Side-chain recognition between a minibinder and a bacterial hydrolase

The target was 3-hydroxyisobutyryl-CoA hydrolase from Gammaproteobacteria.

Target sequence: MSSVLFNEHPTHDGHFIAEIKLNAERSLNALTLEMCEAMLPRLHAWATDERVVAVLLDSEGEKAFCAGGDVVNLYKAITGDGDPSFPERFFETEYRLDFLLHTYPKPVICWGNGIVMGGGMGLLSASSHRVVTETSRLAMPEVTIGLYPDVGGQLVFEPLNQWHRALFGDDRQPDQRT

Starting binder sequence: MKLTRAEQELLAVAMKYKDSGFKTVLVEVLDDNEMPDDQILESPDVKVTVKRIGTDPDLGTETYRVTIL

The two are predicted to dock like this:
Amino acid sequence: MSSVLFNEHPTHDGHFIAEIKLNAERSLNALTLEMCEAMLPRLHAWATDERVVAVLLDSEGEKAFCAGGDVVNLYKAITGDGDPSFPERFFETEYRLDFLLHTYPKPVICWGNGIVMGGGMGLLSASSHRVVTETSRLAMPEVTIGLYPDVGGQLVFEPLNQWHRALFGDDRQPDQRT
Amino acid sequence: MKLTRAEQELLAVAMKYKDSGFKTVLVEVLDDNEMPDDQILESPDVKVTVKRIGTDPDLGTETYRVTIL
Repeated sequence: MSSVLFNEHPTHDGHFIAEIKLNAERSLNALTLEMCEAMLPRLHAWATDERVVAVLLDSEGEKAFCAGGDVVNLYKAITGDGDPSFPERFFETEYRLDFLLHTYPKPVICWGNGIVMGGGMGLLSASSHRVVTETSRLAMPEVTIGLYPDVGGQLVFEPLNQWHRALFGDDRQPDQRT
Repeated sequence: MKLTRAEQELLAVAMKYKDSGFKTVLVEVLDDNEMPDDQILESPDVKVTVKRIGTDPDLGTETYRVTIL
């Protein structure tokens, strides 16, 4: 099963909404190098496709949109058990992805339900239309500065948390939110 | 009837939301002057209300409450 899925949804006016679905629910849809490398060529193709009017970015499962990056391979590189060049390759590729989303010539709608942190916050903050739901829990861990390439992400996330709190209340008992 | 681009984008979000079990979501939009204000949006597949609930002039964003009917 592919870790990221790509779909095109027809609109009633003869265009398409392109969808990128993170499909690694067991890892809370942690953003991997493979996902980034698969997404980049599709996003480049859709950017110039006149039939595509928007991109929808979402994930499989209810627990997390994207709860981080590829911690297993990062850990292996740090401990000497893996490829020492992996952290640079991963962060460079993730940065290219976030930059492409931020400069995208069409709306990027990010469905940020559940846990959104690390690489997931990068995707959400780069998107032009940032959806949060009652279950959304946004986090920007200070120890992952390398996963968050700019200060703009912090500026976006504080207002979103304020609005989330105002509309849905505090984060008390999220399982009782219906 | 012709929908604005912003309305089409909101209907795409609502189409995803229609079967999610959530009735209400927040949508933060970067600098989109064409977004509706206090309107009901309807397509063959979905009907929602869209209400602008705030703006942030420093970030250039508008925040909307989208509710499925």

All structures and changes in binding described here came from computation rather than measurement.

In the first trial, V29L with I53L was predicted to impair binding. Both binder positions lay in strands and kept their partners, residue 29 against the target's His129 and residue 53 against its Trp163. The contacts did not explain the decline, although leucine generally suits a strand less well than the β-branched residues it replaced. The starting design remained the current lead.

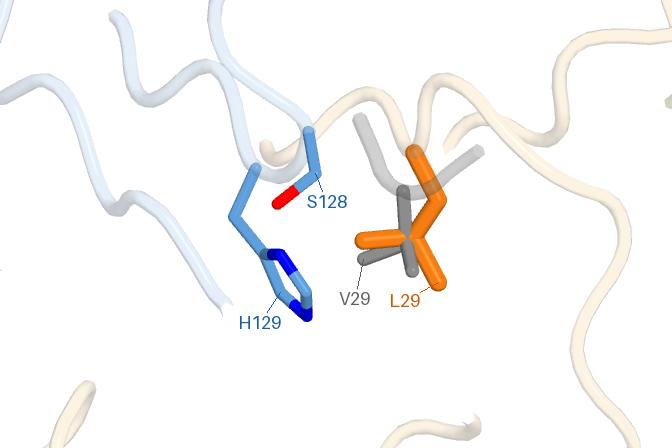
V29L beside target Ser128 and His129, with the old side chain in gray, the new one in orange and target residues in blue. In every panel, a dashed line is a polar contact in that particular model; the text counts only contacts that most of the models share.

When the binder took on L26H and I53L, its predicted engagement with the target was weakened. Leu26, in the first strand, had nestled among the target's Val132, Trp163, His164, Leu167 and Phe168. Histidine kept the backbone hydrogen bond to Val132 but packed only against Leu167. A polar ring plausibly suited this largely hydrophobic patch poorly, though I53L, still touching Trp163, may have contributed. Neither was retained.

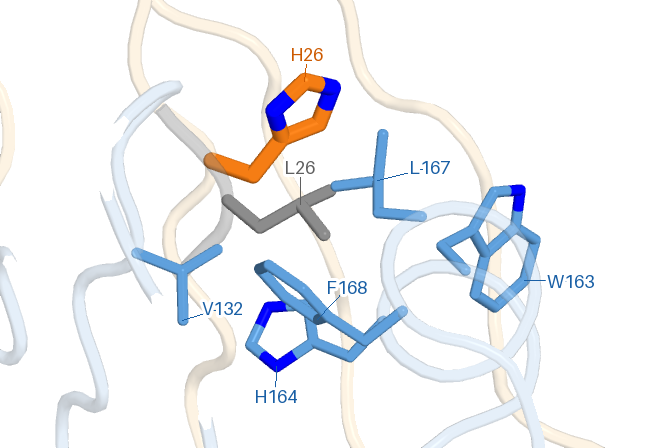
L26H with target Val132, Trp163, His164, Leu167 and Phe168.

Under R5Q, F22Y, E28K and L30E, the computed affinity fell sharply, and the set was discarded. No reliable bound arrangement emerged, so only the old contacts offered clues. The binder's helical Arg5 had touched target Val53, its loop residue Phe22 had covered Thr133 through Thr135, and its Leu30 had paired backbones with Ser128. Glu28, in the first strand, had formed a salt bridge with target Arg130, making charge reversal there a reasonable but unproven suspect.

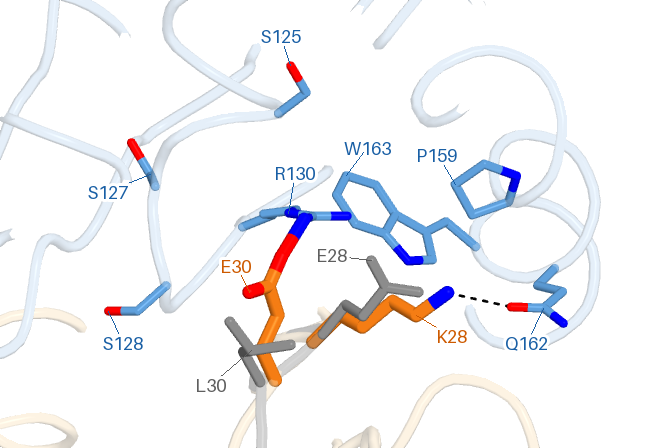
E28K and L30E amid target residues including Ser128, Arg130, Pro159 and Trp163.

In the next trial, F22G with E28R greatly reduced predicted binding. Again the complex could not be modelled with confidence. Glycine removed the ring that had rested on the target's Thr133 loop, while arginine put a positive charge where the binder had faced Arg130. Either could have been responsible, and both were dropped.

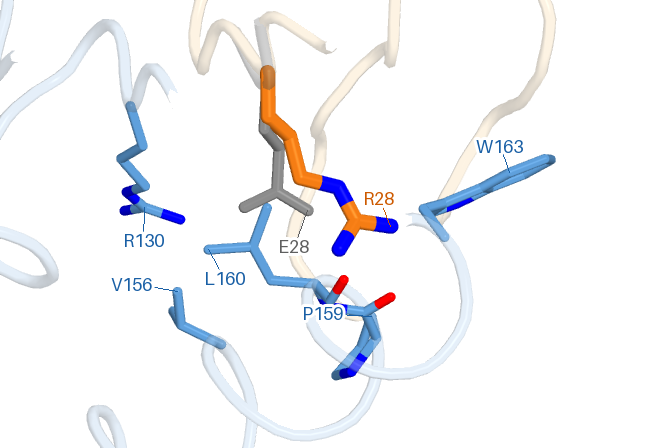
E28R, laid onto the earlier design's pose, near target Arg130, Pro159, Leu160 and Trp163.

The combination of Y17F, F22Y, V29T and P44G gave what was expected to be a better binder than the current lead, and replaced it. Tyr22 kept phenylalanine's packing, reached target Trp111, and added hydrogen bonds to Thr133 and Thr135, as befits a hydroxyl-bearing ring beside threonines. The binder's helical Phe17 only grazed Trp111, where tyrosine had packed, Thr29 stayed against target His129, and loop position 44 made no lasting contact before or after. Tyr22 offered the clearest explanation, but its effect was not isolated.

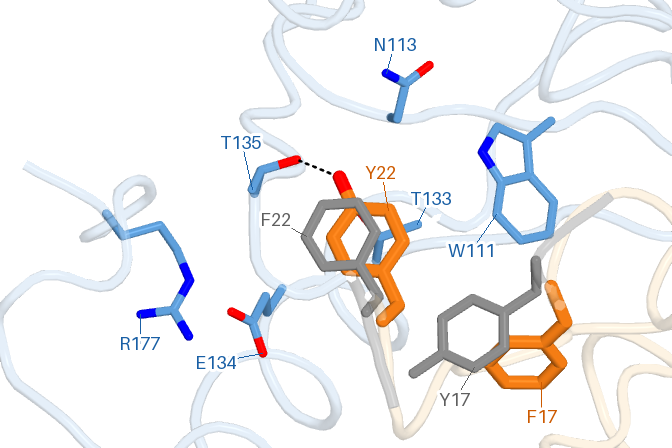
F22Y and Y17F with target residues including Trp111, Thr133, Glu134 and Thr135.

For V27N alone, the predicted consequence for complex formation was a large loss. Val27 had packed against target His129 from the middle of the binder strand that paired with the target. The variant yielded no dependable pose and was set aside. Asparagine, being polar and a poor strand former, may have undermined both the packing and the strand itself.

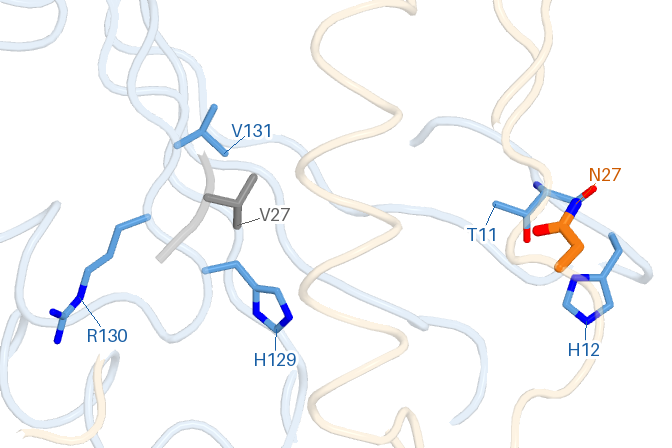
V27N, laid onto the earlier design's pose, near target His129, Arg130 and Val131.

L11E was predicted to improve binding. In the binder's first helix, Leu11 had rested on the target's Thr11 and Ile17. Glutamate preserved that packing and also reached target His12, forming a hydrogen bond, while the binder's Gln8 gained one to Asp13. The site appeared to reward a side chain with a nonpolar stem and an acceptor at its tip. This variant became the current lead.

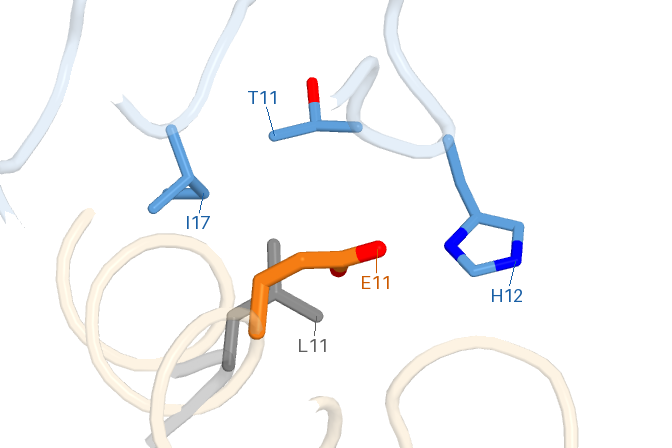
L11E with target Thr11, His12 and Ile17.

With E11K and S20Y, the binder's engagement was expected to be impaired. Lys11 still lay against target Thr11 and Ile17 but lost His12, and the binder's Leu3 and Gln8 lost their hydrogen bonds to Asp13. Loop residue 20, which as serine had brushed target Trp111, now packed on Glu62. The result fitted a preference for an acceptor at position 11, although the tyrosine's share was unknown. Neither mutation was kept.

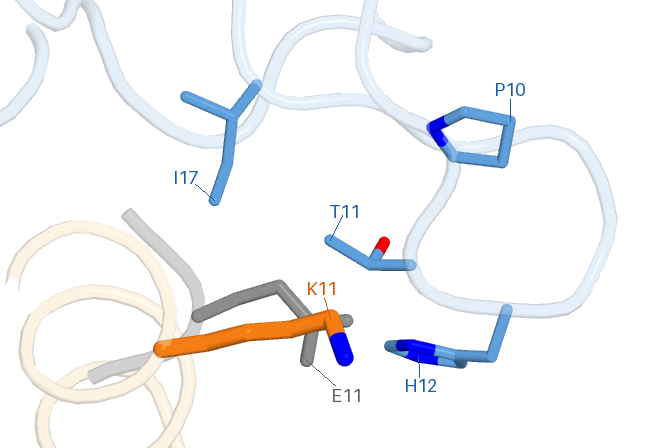
E11K with target Pro10, Thr11, His12 and Ile17.

Under Y22R and D56G, the modelled affinity moved downward. Arg22 formed salt bridges with target Glu62 and Glu134 and kept a hydrogen bond to Thr135, but gave up the packing on Trp111 and the hydrogen bond to Thr133. The new charge pairs perhaps failed to repay the loss of a fitted ring. Binder position 56 had no persistent contact in either form, though glycine could have loosened its strand. The current lead stood.

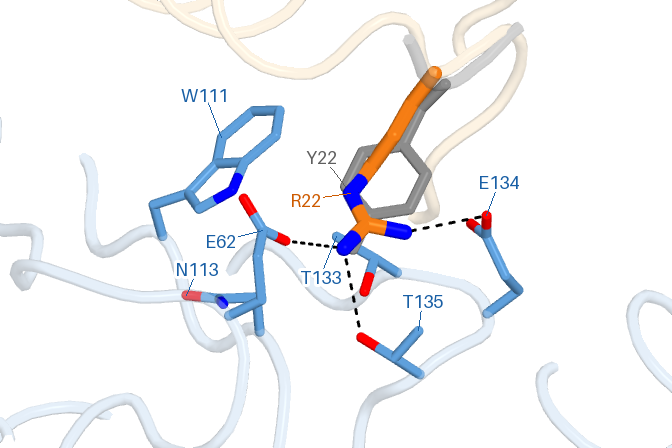
Y22R with target Glu62, Trp111, Thr133, Glu134 and Thr135.

Together, M15Y and V27I boosted predicted binding and were carried forward. In the first helix, Met15 had touched target His9 and Ile17, whereas tyrosine lay against His9 and Leu56. Ile27 maintained valine's contact with target His129 and extended to Val131. Unlike asparagine, isoleucine preserved a nonpolar, β-branched character at this strand position. Either larger side chain could have supplied the gain.

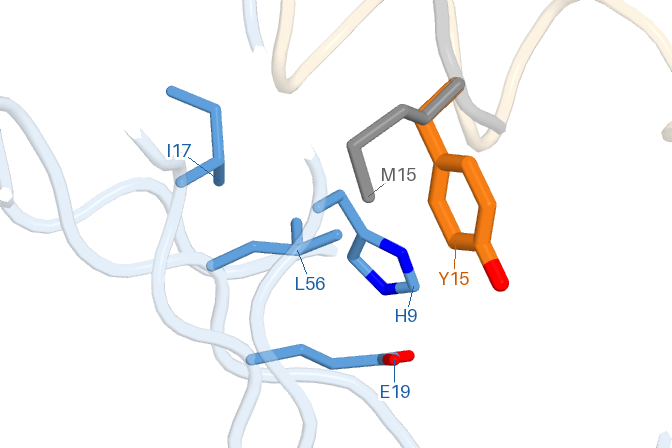
M15Y with target His9, Ile17, Glu19 and Leu56.

L59V gave a binder predicted to be on par with the current lead. The shorter side chain nearly lost touch with target Leu155, on which leucine had packed, suggesting that this loop contact contributed little. The mutation was not adopted.

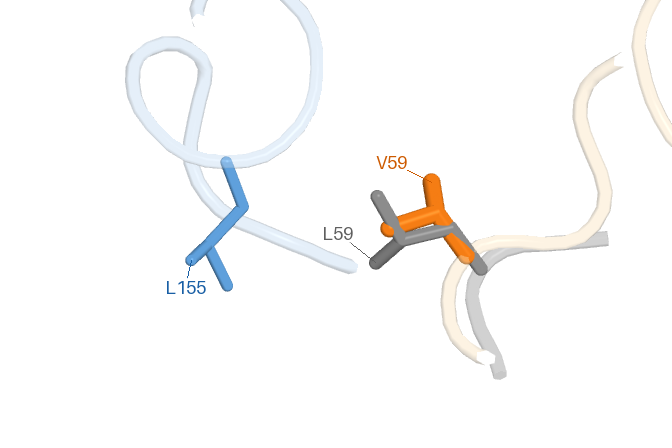
L59V beside target Leu155.

For L26I, the computation indicated essentially no difference in complex formation. Isoleucine reproduced the backbone hydrogen bond to target Val132 and the packing on Trp163, Leu167 and Phe168. Set beside the histidine variant, this suggested that hydrophobic bulk mattered more here than exact branching. Leu26 stayed.

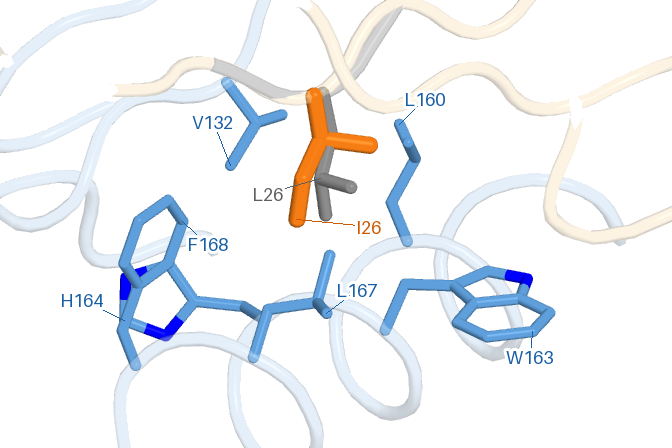
L26I with target residues including Val132, Trp163, Leu167 and Phe168.

K16E with L30D made little difference to modelled binding. The binder's helical Lys16 had formed a salt bridge with target Asp58 while sitting near the like-charged Lys21. Glutamate reversed the arrangement, pairing with Lys21 but approaching Glu19 and Asp58. Binder Asp30 gained a salt bridge to target Arg130 but lacked leucine's backbone bond to Ser128. These exchanges may have cancelled out, and neither mutation was kept.

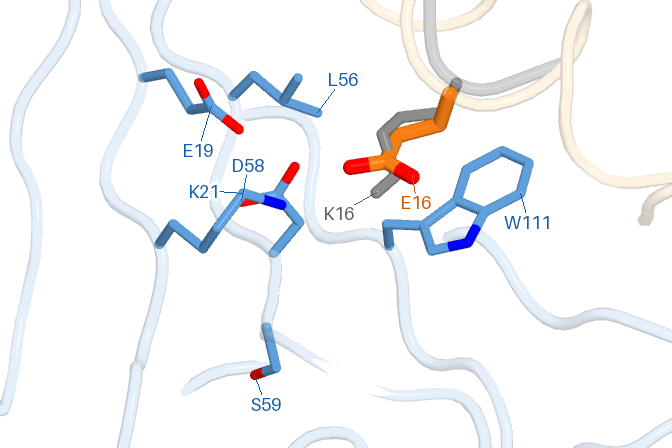
K16E with target residues including Glu19, Lys21, Asp58 and Trp111.

Once the binder carried E9L, its engagement was predicted to weaken. Glu9, in the first helix, had packed on target Pro107 and His129 and hydrogen-bonded to the histidine. Leucine kept the packing and added Ile109, but could not make the bond, and the binder's Ala12 lost contact with Ile109. The polar interaction was apparently worth more than added hydrophobic surface, and Glu9 was retained.

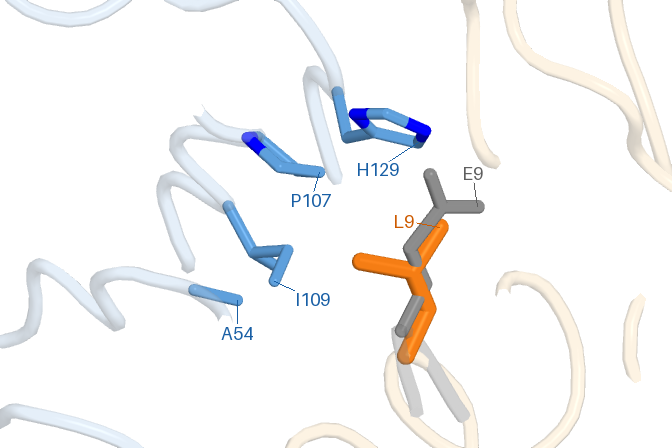
E9L with target Ala54, Pro107, Ile109 and His129.

Under K16A and V25I, the computed affinity moved upward, establishing a new current lead. Ala16 touched only target Trp111, shedding contact with Leu56, the salt bridge to Asp58 and the repulsion from Lys21. In the first strand, Ile25 met the same target residues as valine had: Trp111, Val131 and Thr133. The contacts did not settle the cause, but a fuller fit at 25 or removal of a charge from mixed surroundings at 16 could have helped.

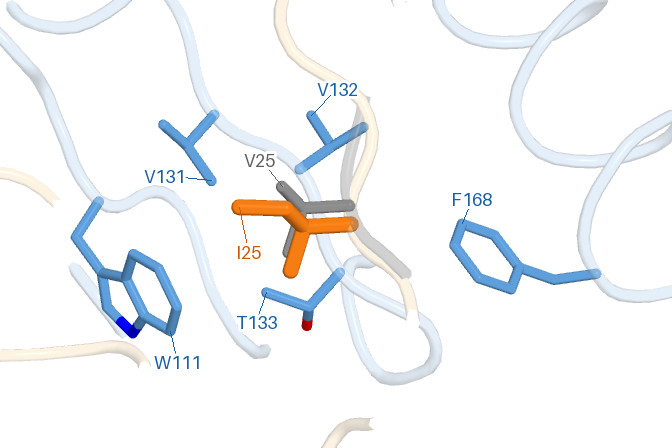
V25I with target residues including Trp111, Val131 and Thr133.

The set E11Q, F17K, Y22E and E28K markedly reduced predicted binding and was rejected. Binder Gln11 lost the hydrogen bonds to target His12, and Lys17 took over phenylalanine's contact with Trp111. Glu22 held on to Thr133 alone, while Lys28 kept its backbone bond to Arg130 but lost the salt bridge. Every variant with a positive residue at 28 had fared much worse, though always alongside other mutations.

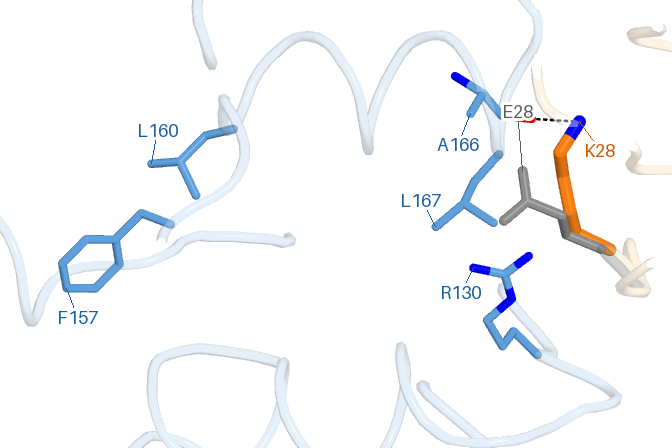
E28K with target residues including Arg130, Leu160 and Leu167.

The best design overall was therefore the one completed by K16A and V25I, which also carried L11E, M15Y, Y17F, F22Y, V27I, V29T and P44G. It was predicted to bind far better than the start, with a confidently modelled interface.

Final binder sequence: MKLTRAEQELEAVAYAFKDSGYKTILIETLDDNEMPDDQILESGDVKVTVKRIGTDPDLGTETYRVTIL

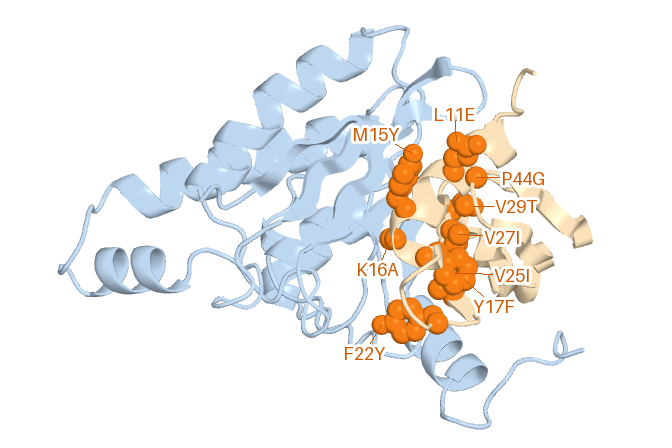
The whole final complex, with the target in pale blue, the binder in pale orange and side chains that differ from the start as orange spheres.

The predictions favored a binder whose first strand paired, through the backbones of residues 26, 28 and 30, with target Val132, Arg130 and Ser128. Along that strand they favored nonpolar, β-branched residues at 25 and 27, leucine or isoleucine at 26 for the Trp163 and Leu167 patch, and glutamate at 28 opposite Arg130. In the binder's helix, glutamates at 9 and 11 suited target His129 and His12. Tyrosine at 22 combined packing with hydrogen bonds to target Thr133 and Thr135, while Tyr15 and Ala16 in the binder had support only as parts of combinations.

The clearest things to avoid, each tested alone, were asparagine at binder position 27 and leucine at 9. Combined mutations also argued against a positive charge at 11 or 28, histidine at 26, leucine at 53, and loss of the aromatic ring at 22. Adding a salt bridge was not in itself enough to improve predicted binding.